# Fitting a Helical Minibinder to a HicA Family Toxin

A protein surface that mixes charged, polar and nonpolar groups poses a problem of matching. Lysine and arginine carry positive charges on long hydrocarbon stems, while polar groups that lose contact with water need new hydrogen-bonding partners. The target here, a type II toxin-antitoxin system HicA family toxin from Treponema, presented such a mixture across its helices, strands and loops.

Target sequence: MSSKEIVRILKDNGFVLIGQKGSHQKWHNAELGATTIVPCHGNNQLPIGTLYSIIRASKLEKSLFGF

Starting sequence of the 90-residue minibinder: EEEDEKAAYADEGEMVGTLKDFLKDYASDDDSEADVAFDYDIVRITFNPFVEAMGKKRGKRVLKRLLKSIKKDGFSKNAVKIVKKLLKEL

Folding the sequences together gives this model.
Amino acid sequence: MSSKEIVRILKDNGFVLIGQKGSHQKWHNAELGATTIVPCHGNNQLPIGTLYSIIRASKLEKSLFGF
Amino acid sequence: EEEDEKAAYADEGEMVGTLKDFLKDYASDDDSEADVAFDYDIVRITFNPFVEAMGKKRGKRVLKRLLKSIKKDGFSKNAVKIVKKLLKEL
Repeated sequence: MSSKEIVRILKDNGFVLIGQKGSHQKWHNAELGATTIVPCHGNNQLPIGTLYSIIRASKLEKSLFGF
Repeated sequence: EEEDEKAAYADEGEMVGTLKDFLKDYASDDDSEADVAFDYDIVRITFNPFVEAMGKKRGKRVLKRLLKSIKKDGFSKNAVKIVKKLLKEL
């Protein structure tokens, strides 16, 4: 799963971009009280541990990401 | 459910590499105090789910490996400070 796919899911689920430094973006959902960080290194697939950390910090259901 | 998390995190080297990649973009010696706080937050948000899933023992091992690696590769003093802070808090 690439960063573009993750960003699409975050946008569709109420997240807004609140900051960026270098290739890393900070996304926030005020309704959930959740903040997650997405590394944007082009179209490369993210390592599975990185993906899982993004999902867990987002407080979204894992099924939205195909888990 | 816990098996999926443990499988995702089974390769501690992957987590070390992920955090090192974040530190490469962040934690410059030229960073202001506010920038360093932002950099710390980025690393913490990414790392804390690993500790929650795998435990403090594995978390400490990841951070020790990360610290050794970034010192070897000559990362900034701020990068080293961030990792040391996470180790202290663990």

Every structure and binding outcome described here came from computation rather than experiment. Each mutant was compared with the parent sequence, meaning the best design up to that point.

## 1. E1H and E14H

E1H with E14H gave no predicted change in binding. In the binder's second helix, His14 still lay against target Pro47 but lacked the glutamate's hydrogen bond to the target's Gly49 backbone. The binder's first residue stayed at the fringe of the interface. Hydrogen bonds to target Thr50 and His24 were lost elsewhere, perhaps offset by new packing against target Gly19 and Lys21. Neither substitution was kept.

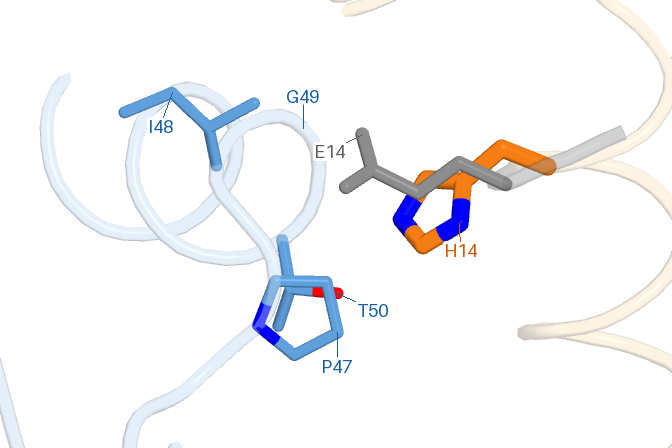
E14H beside target Pro47, Ile48, Gly49 and Thr50, with the old side chain gray, the new one orange and target residues blue. In every panel, a dashed line is a polar contact in that particular model; some don't hold up in repeat predictions, and the text doesn't count them.

## 2. M15S

Introducing M15S lowered the binder's predicted affinity. Met15, in the binder's second helix, had only grazed target Gly49 and Ser53, yet the mutant could not be placed reliably on the target. Such light contacts do not explain the loss, although methionine may have supported the binder's own fold. Methionine was retained.

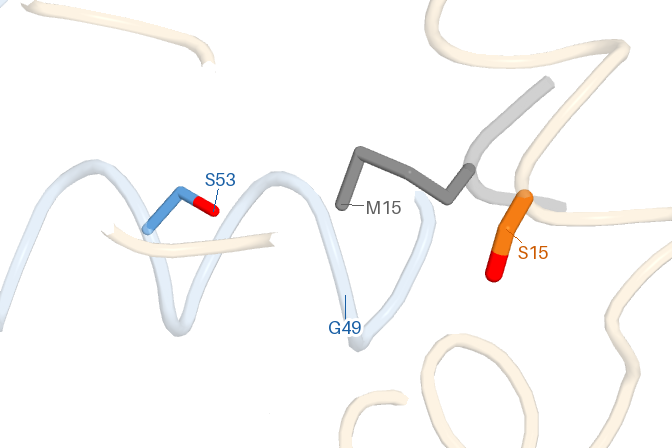
M15S near target Gly49 and Ser53, with the mutant laid onto the parent's pose.

## 3. F38Q and T46Q

For F38Q with T46Q, the computed verdict was an equivalent binder. In the binder's third helix, Phe38 had rested against target Lys21 and Lys26, whereas glutamine scarcely reached Lys26. Binder position 46 kept its hydrogen bond to target Ser53, presumably because that bond used the binder's backbone. The parent sequence stood.

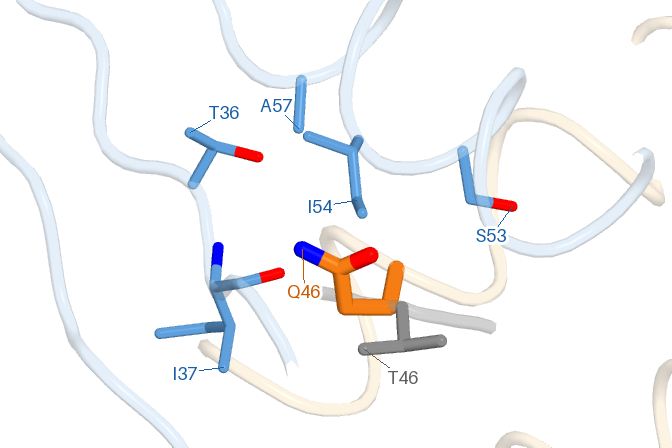
T46Q with target Thr36, Ile37, Ser53, Ile54 and Ala57.

## 4. Y26D and P49Q

The mutant carrying Y26D and P49Q was predicted to lose affinity. Tyr26, in the binder's second helix, had packed against target Lys21 and His24 and hydrogen-bonded to their backbones. Pro49, in its third helix, had lain against target Ser53 and Arg56. The mutant had no dependable binding orientation and was set aside. Lost nonpolar surface at either position could have been responsible.

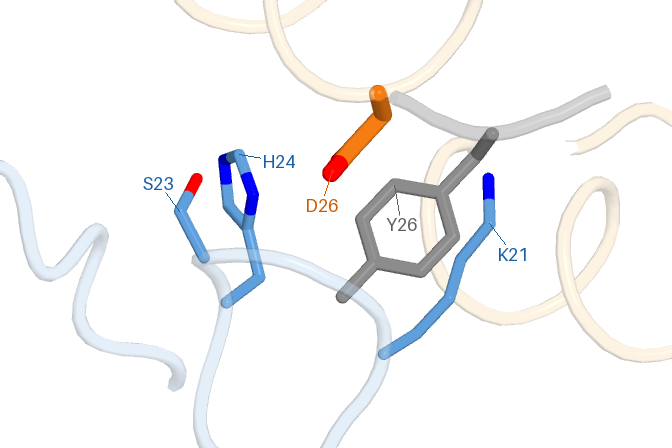
Y26D with target Lys21, Ser23 and His24.

## 5. A8G and E14D

Once A8G and E14D were introduced, the modelled binding was neither tighter nor weaker. Glycine in the binder's first helix gave up alanine's packing against target Ile48 and Tyr52, and the shorter Asp14 no longer engaged target Pro47 or Gly49. The binder shifted, losing its salt bridge to target Arg56 while its Thr18 gained hydrogen bonds to the backbone of target Gly49 and Thr50. These changes may have balanced. Neither substitution was carried forward.

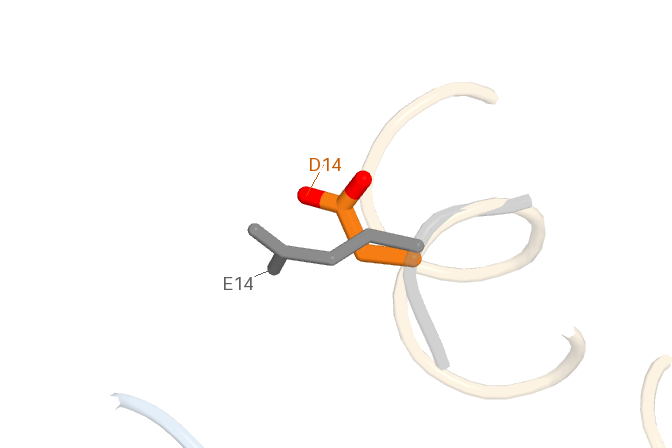
E14D, with the parent binder laid onto the mutant's pose.

## 6. D39A

D39A produced no change in predicted binding. Asp39, in the binder's third helix, had formed a salt bridge with target Lys21, and alanine made no persistent contact. The bridge apparently contributed little overall, as often happens when attraction barely repays the cost of removing water from the charges. The parent sequence was unchanged.

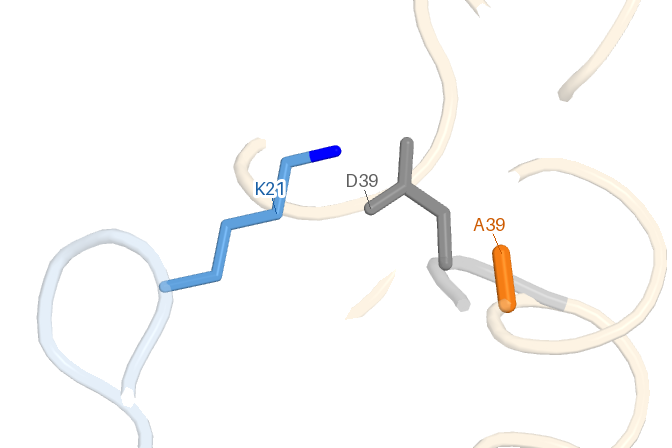
D39A beside target Lys21.

## 7. F22Y and A53Y

Introducing F22Y and A53Y left the predicted affinity about the same. In the binder's second helix, Tyr22 met target His24 and Pro39 as phenylalanine had. In its third helix, Tyr53 merely brushed target Arg56, where alanine had made no lasting contact. Added contacts with target Gly19, Lys21 and Lys62 brought no evident benefit, and the pair was not kept.

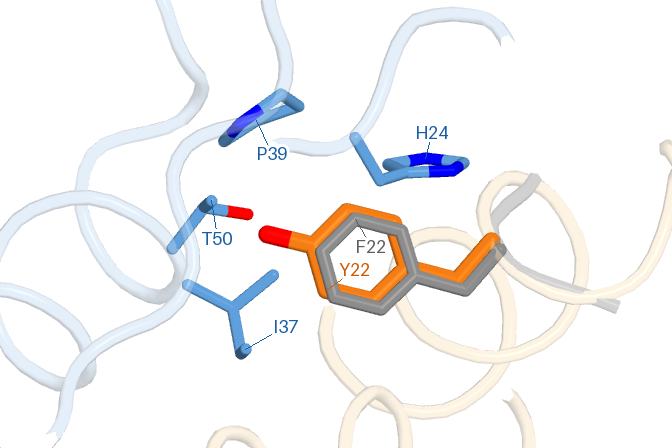
F22Y with target His24, Ile37, Pro39 and Thr50.

## 8. E14Q

The verdict on E14Q was a binder of equivalent predicted affinity. Glutamine preserved both the packing against target Pro47 and the hydrogen bond to the target's Gly49 backbone. A negative charge therefore seemed unnecessary here, although glutamate remained in the parent sequence.

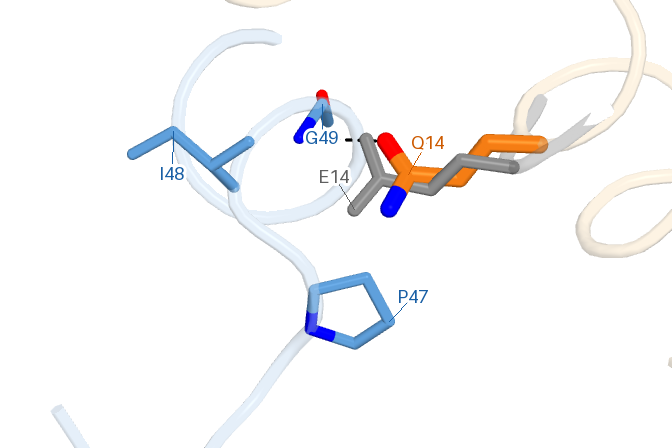
E14Q with target Pro47, Ile48 and Gly49.

## 9. E5I and A53Q

The mutant with E5I and A53Q was expected to keep the parent's affinity. In the binder's first helix, Ile5 maintained contact with target Tyr52 but could not form glutamate's salt bridge with target Arg56. Binder Gln53 gained packing and a hydrogen bond with that same tyrosine, while binder Ala8 lost touch with it. Gains and losses may have cancelled, and neither substitution was adopted.

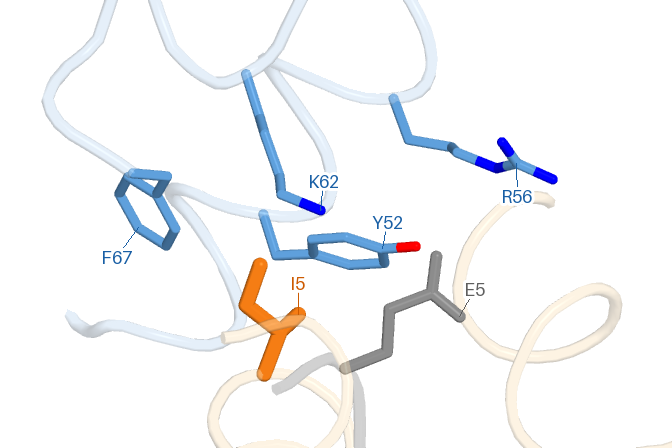
E5I with target Tyr52, Arg56, Lys62 and Phe67.

## 10. F22Y and I45V

With F22Y and I45V in place, predicted binding became neither tighter nor weaker. Binder Tyr22 stayed against target His24 but exchanged target Pro39 for Ile37, also hydrogen-bonding to the latter's backbone. In the binder's third helix, the smaller Val45 touched target Ala57 instead of Ile37. Contacts seemed to have been redistributed without net gain, and the parent sequence stood.

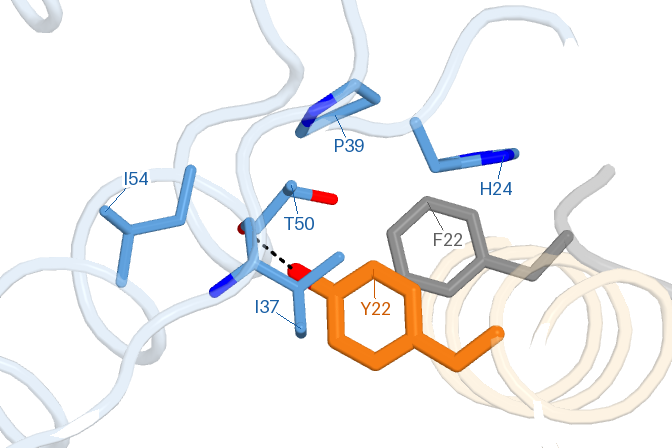
F22Y with target His24, Ile37, Pro39, Thr50 and Ile54.

## 11. Y26M and I42S

Y26M with I42S gave a far better predicted binder. Binder Met26 lost the tyrosine's packing and hydrogen bonds at target Lys21 and His24, only skimming Lys21. Ser42, in the binder's third helix, still met target Ile37. Nearby, binder Asp35 gained packing against target Lys21, and binder Phe38 against target Gly19 and Gln20.

Reducing bulk may have let the third helix settle against the target's strand, but neither substitution was tested alone, so the credit belonged to the pair. Both entered the parent sequence.

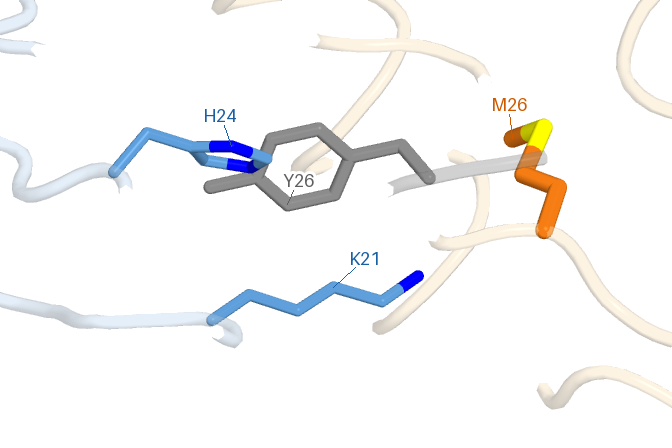
Y26M with target Lys21 and His24.

## 12. Y9F and F22M

Introducing Y9F and F22M raised the predicted affinity. In the binder's first helix, Phe9 kept the packing against target Gly49 and Tyr52 and replaced hydrogen bonding to target Ser53 with simple contact. Binder Met22 retained the phenylalanine's contacts with target His24 and Ile37, though not Pro39. Elsewhere, the binder gained contacts with target His24, Thr50 and Tyr52 and lost some with Gln20 and Lys21.

Removing a hydroxyl that was costly to bury, or supplying a more flexible side chain, could have helped. The substitutions were carried forward together.

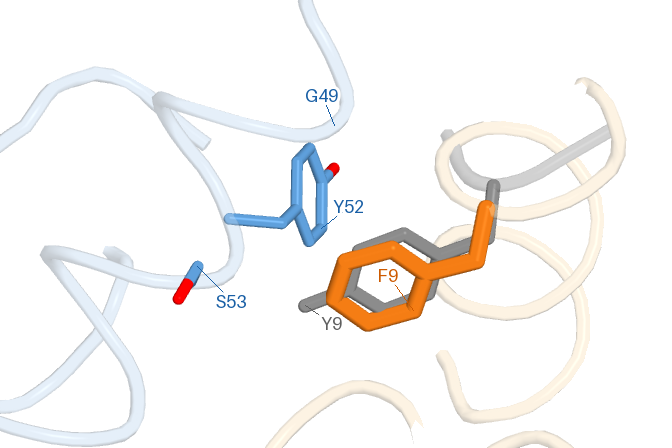
Y9F with target Gly49, Tyr52 and Ser53.

## 13. D39I

For D39I, the computed verdict was an improved binder. Isoleucine replaced the salt bridge to target Lys21 with packing against that residue. Binder Asp25 also gained contacts with target Ser23 and His24, although some hydrogen bonds across the interface disappeared. Since alanine had made no difference in an earlier parent, the benefit probably came from covering the lysine's hydrocarbon stem rather than merely removing a charge. D39I was kept.

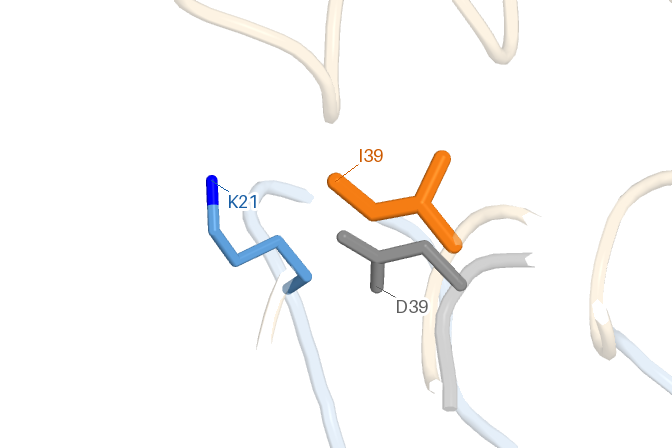
D39I beside target Lys21.

## 14. E14Q and D25Q

The mutant combining E14Q and D25Q was predicted to lose affinity. Binder Gln14 again preserved the glutamate's contacts. Asp25, in the binder's second helix, had fitted against target Gly22, Ser23 and His24, hydrogen-bonding to the backbone there and to the histidine side chain. Glutamine retained only packing against the histidine.

Because E14Q alone had been neutral earlier, disruption of this network was the likelier cause. Both substitutions were discarded.

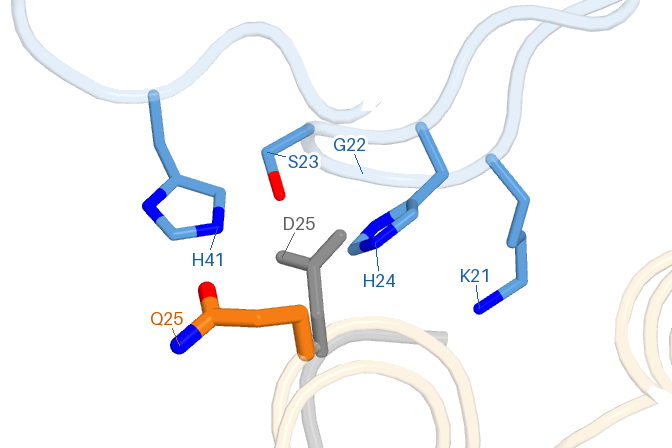
D25Q with target Lys21, Gly22, Ser23, His24 and His41.

## 15. I45Y

Once I45Y was introduced, the modelled binding became weaker. Binder Ile45 had rested on target Thr35 and Ile37, and tyrosine kept these contacts while also reaching target Lys26. The contacts alone did not explain the decline. Since valine had been tolerated in an earlier pair, the large ring or its hydroxyl may have fitted poorly. Isoleucine stayed.

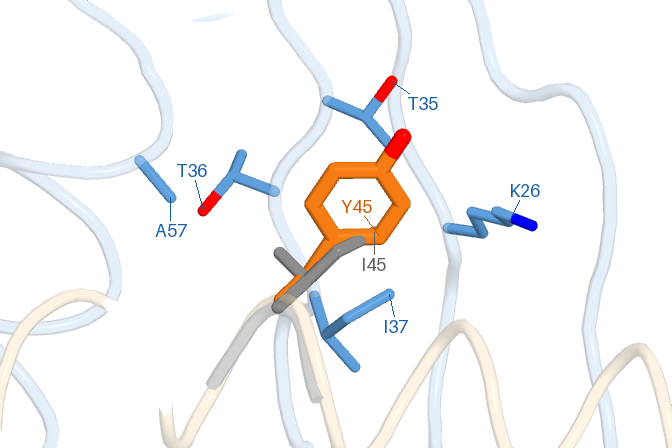
I45Y with target Lys26, Thr35, Thr36, Ile37 and Ala57.

## 16. S42E and P49N

S42E with P49N gave a far worse predicted binder. Binder Ser42 had adjoined target Ile37, and binder Pro49 had covered target Ser53 and Arg56, but no trustworthy arrangement emerged for the mutant. Glutamate may have forced a charge against a nonpolar surface. Losing proline, which also accompanied the decline in mutant 4, was another possible cause. Neither substitution was kept.

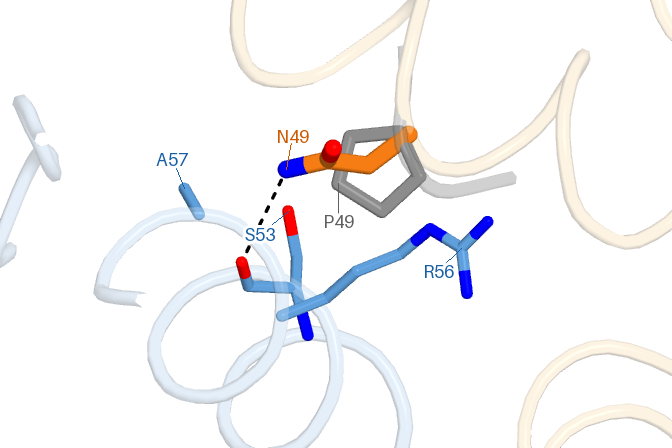
P49N with target Ser53, Arg56 and Ala57.

## 17. A53V

Introducing A53V raised the binder's predicted affinity. Alanine had made no stable contact, whereas valine packed against target Arg56, and binder Phe9 regained contact with target Ser53. Tyrosine and glutamine had brought no gain here in earlier paired substitutions, which suggested that a compact nonpolar group fitted the space better. A53V joined the parent sequence.

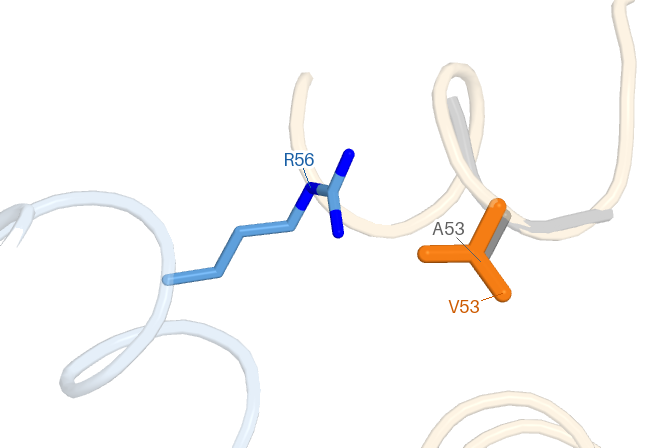
A53V beside target Arg56.

## 18. E5K

The verdict on E5K was a binder of impaired predicted affinity. Lysine still touched target Tyr52, but placed a positive charge near target Arg56 where glutamate had formed a salt bridge. Contacts with target Ile48, Ser53 and Lys62 were also lost. Uncharged isoleucine had been tolerated here alongside A53Q, so repulsion probably mattered beyond the missing bridge. Glutamate was retained.

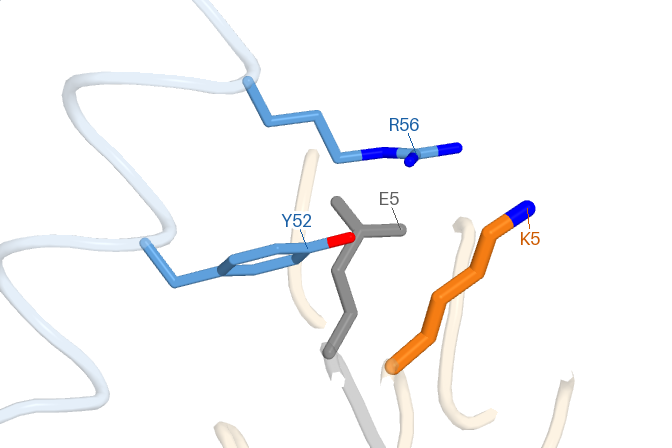
E5K with target Tyr52 and Arg56.

## What the target wants from a binder

The best design overall was mutant 17, which carried Y9F, F22M, Y26M, D39I, I42S and A53V and was predicted to bind far better than the starting sequence.

Final sequence: EEEDEKAAFADEGEMVGTLKDMLKDMASDDDSEADVAFIYDSVRITFNPFVEVMGKKRGKRVLKRLLKSIKKDGFSKNAVKIVKKLLKEL

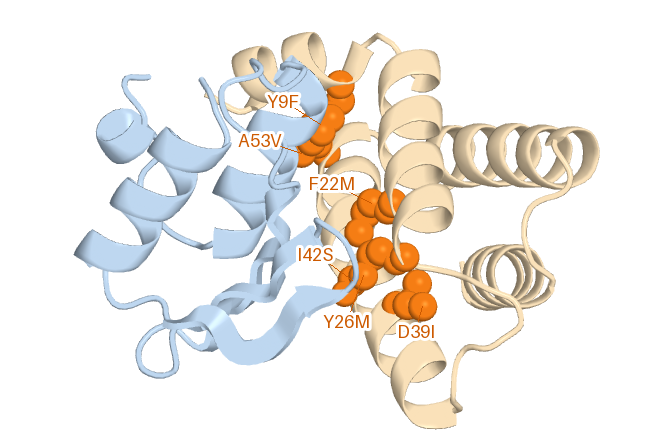
The final complex, with the target pale blue, the binder pale orange and side chains that differ from the start as orange spheres.

The predictions favored moderately sized nonpolar side chains against the target's basic residues. The clearest cases were binder Ile39 against target Lys21 and binder Val53 against target Arg56, each tested alone. Acidic partners remained around this packing, with binder Asp31 bridging to target Lys21, binder Asp41 to target Lys26, and binder Glu5 and Glu52 to target Arg56.

On the target's helix, the favored design placed Phe9 against target Gly49, Tyr52 and Ser53, and Pro49 against target Ser53 and Arg56. Across the strands, it presented flexible methionines at positions 22 and 26, a small serine at 42 and an aliphatic residue at 45, while its short Asp25 hydrogen-bonded to target Ser23 and His24. Except at position 45, these preferences rested on paired substitutions and were less certain individually. Binder position 14 tolerated several polar side chains.

The predictions argued against a positive charge at binder position 5, serine in place of Met15 and tyrosine at 45. With less certainty, they also disfavored glutamine at 25, acidic residues at 26 or 42, and polar amides in place of the binder's Pro49.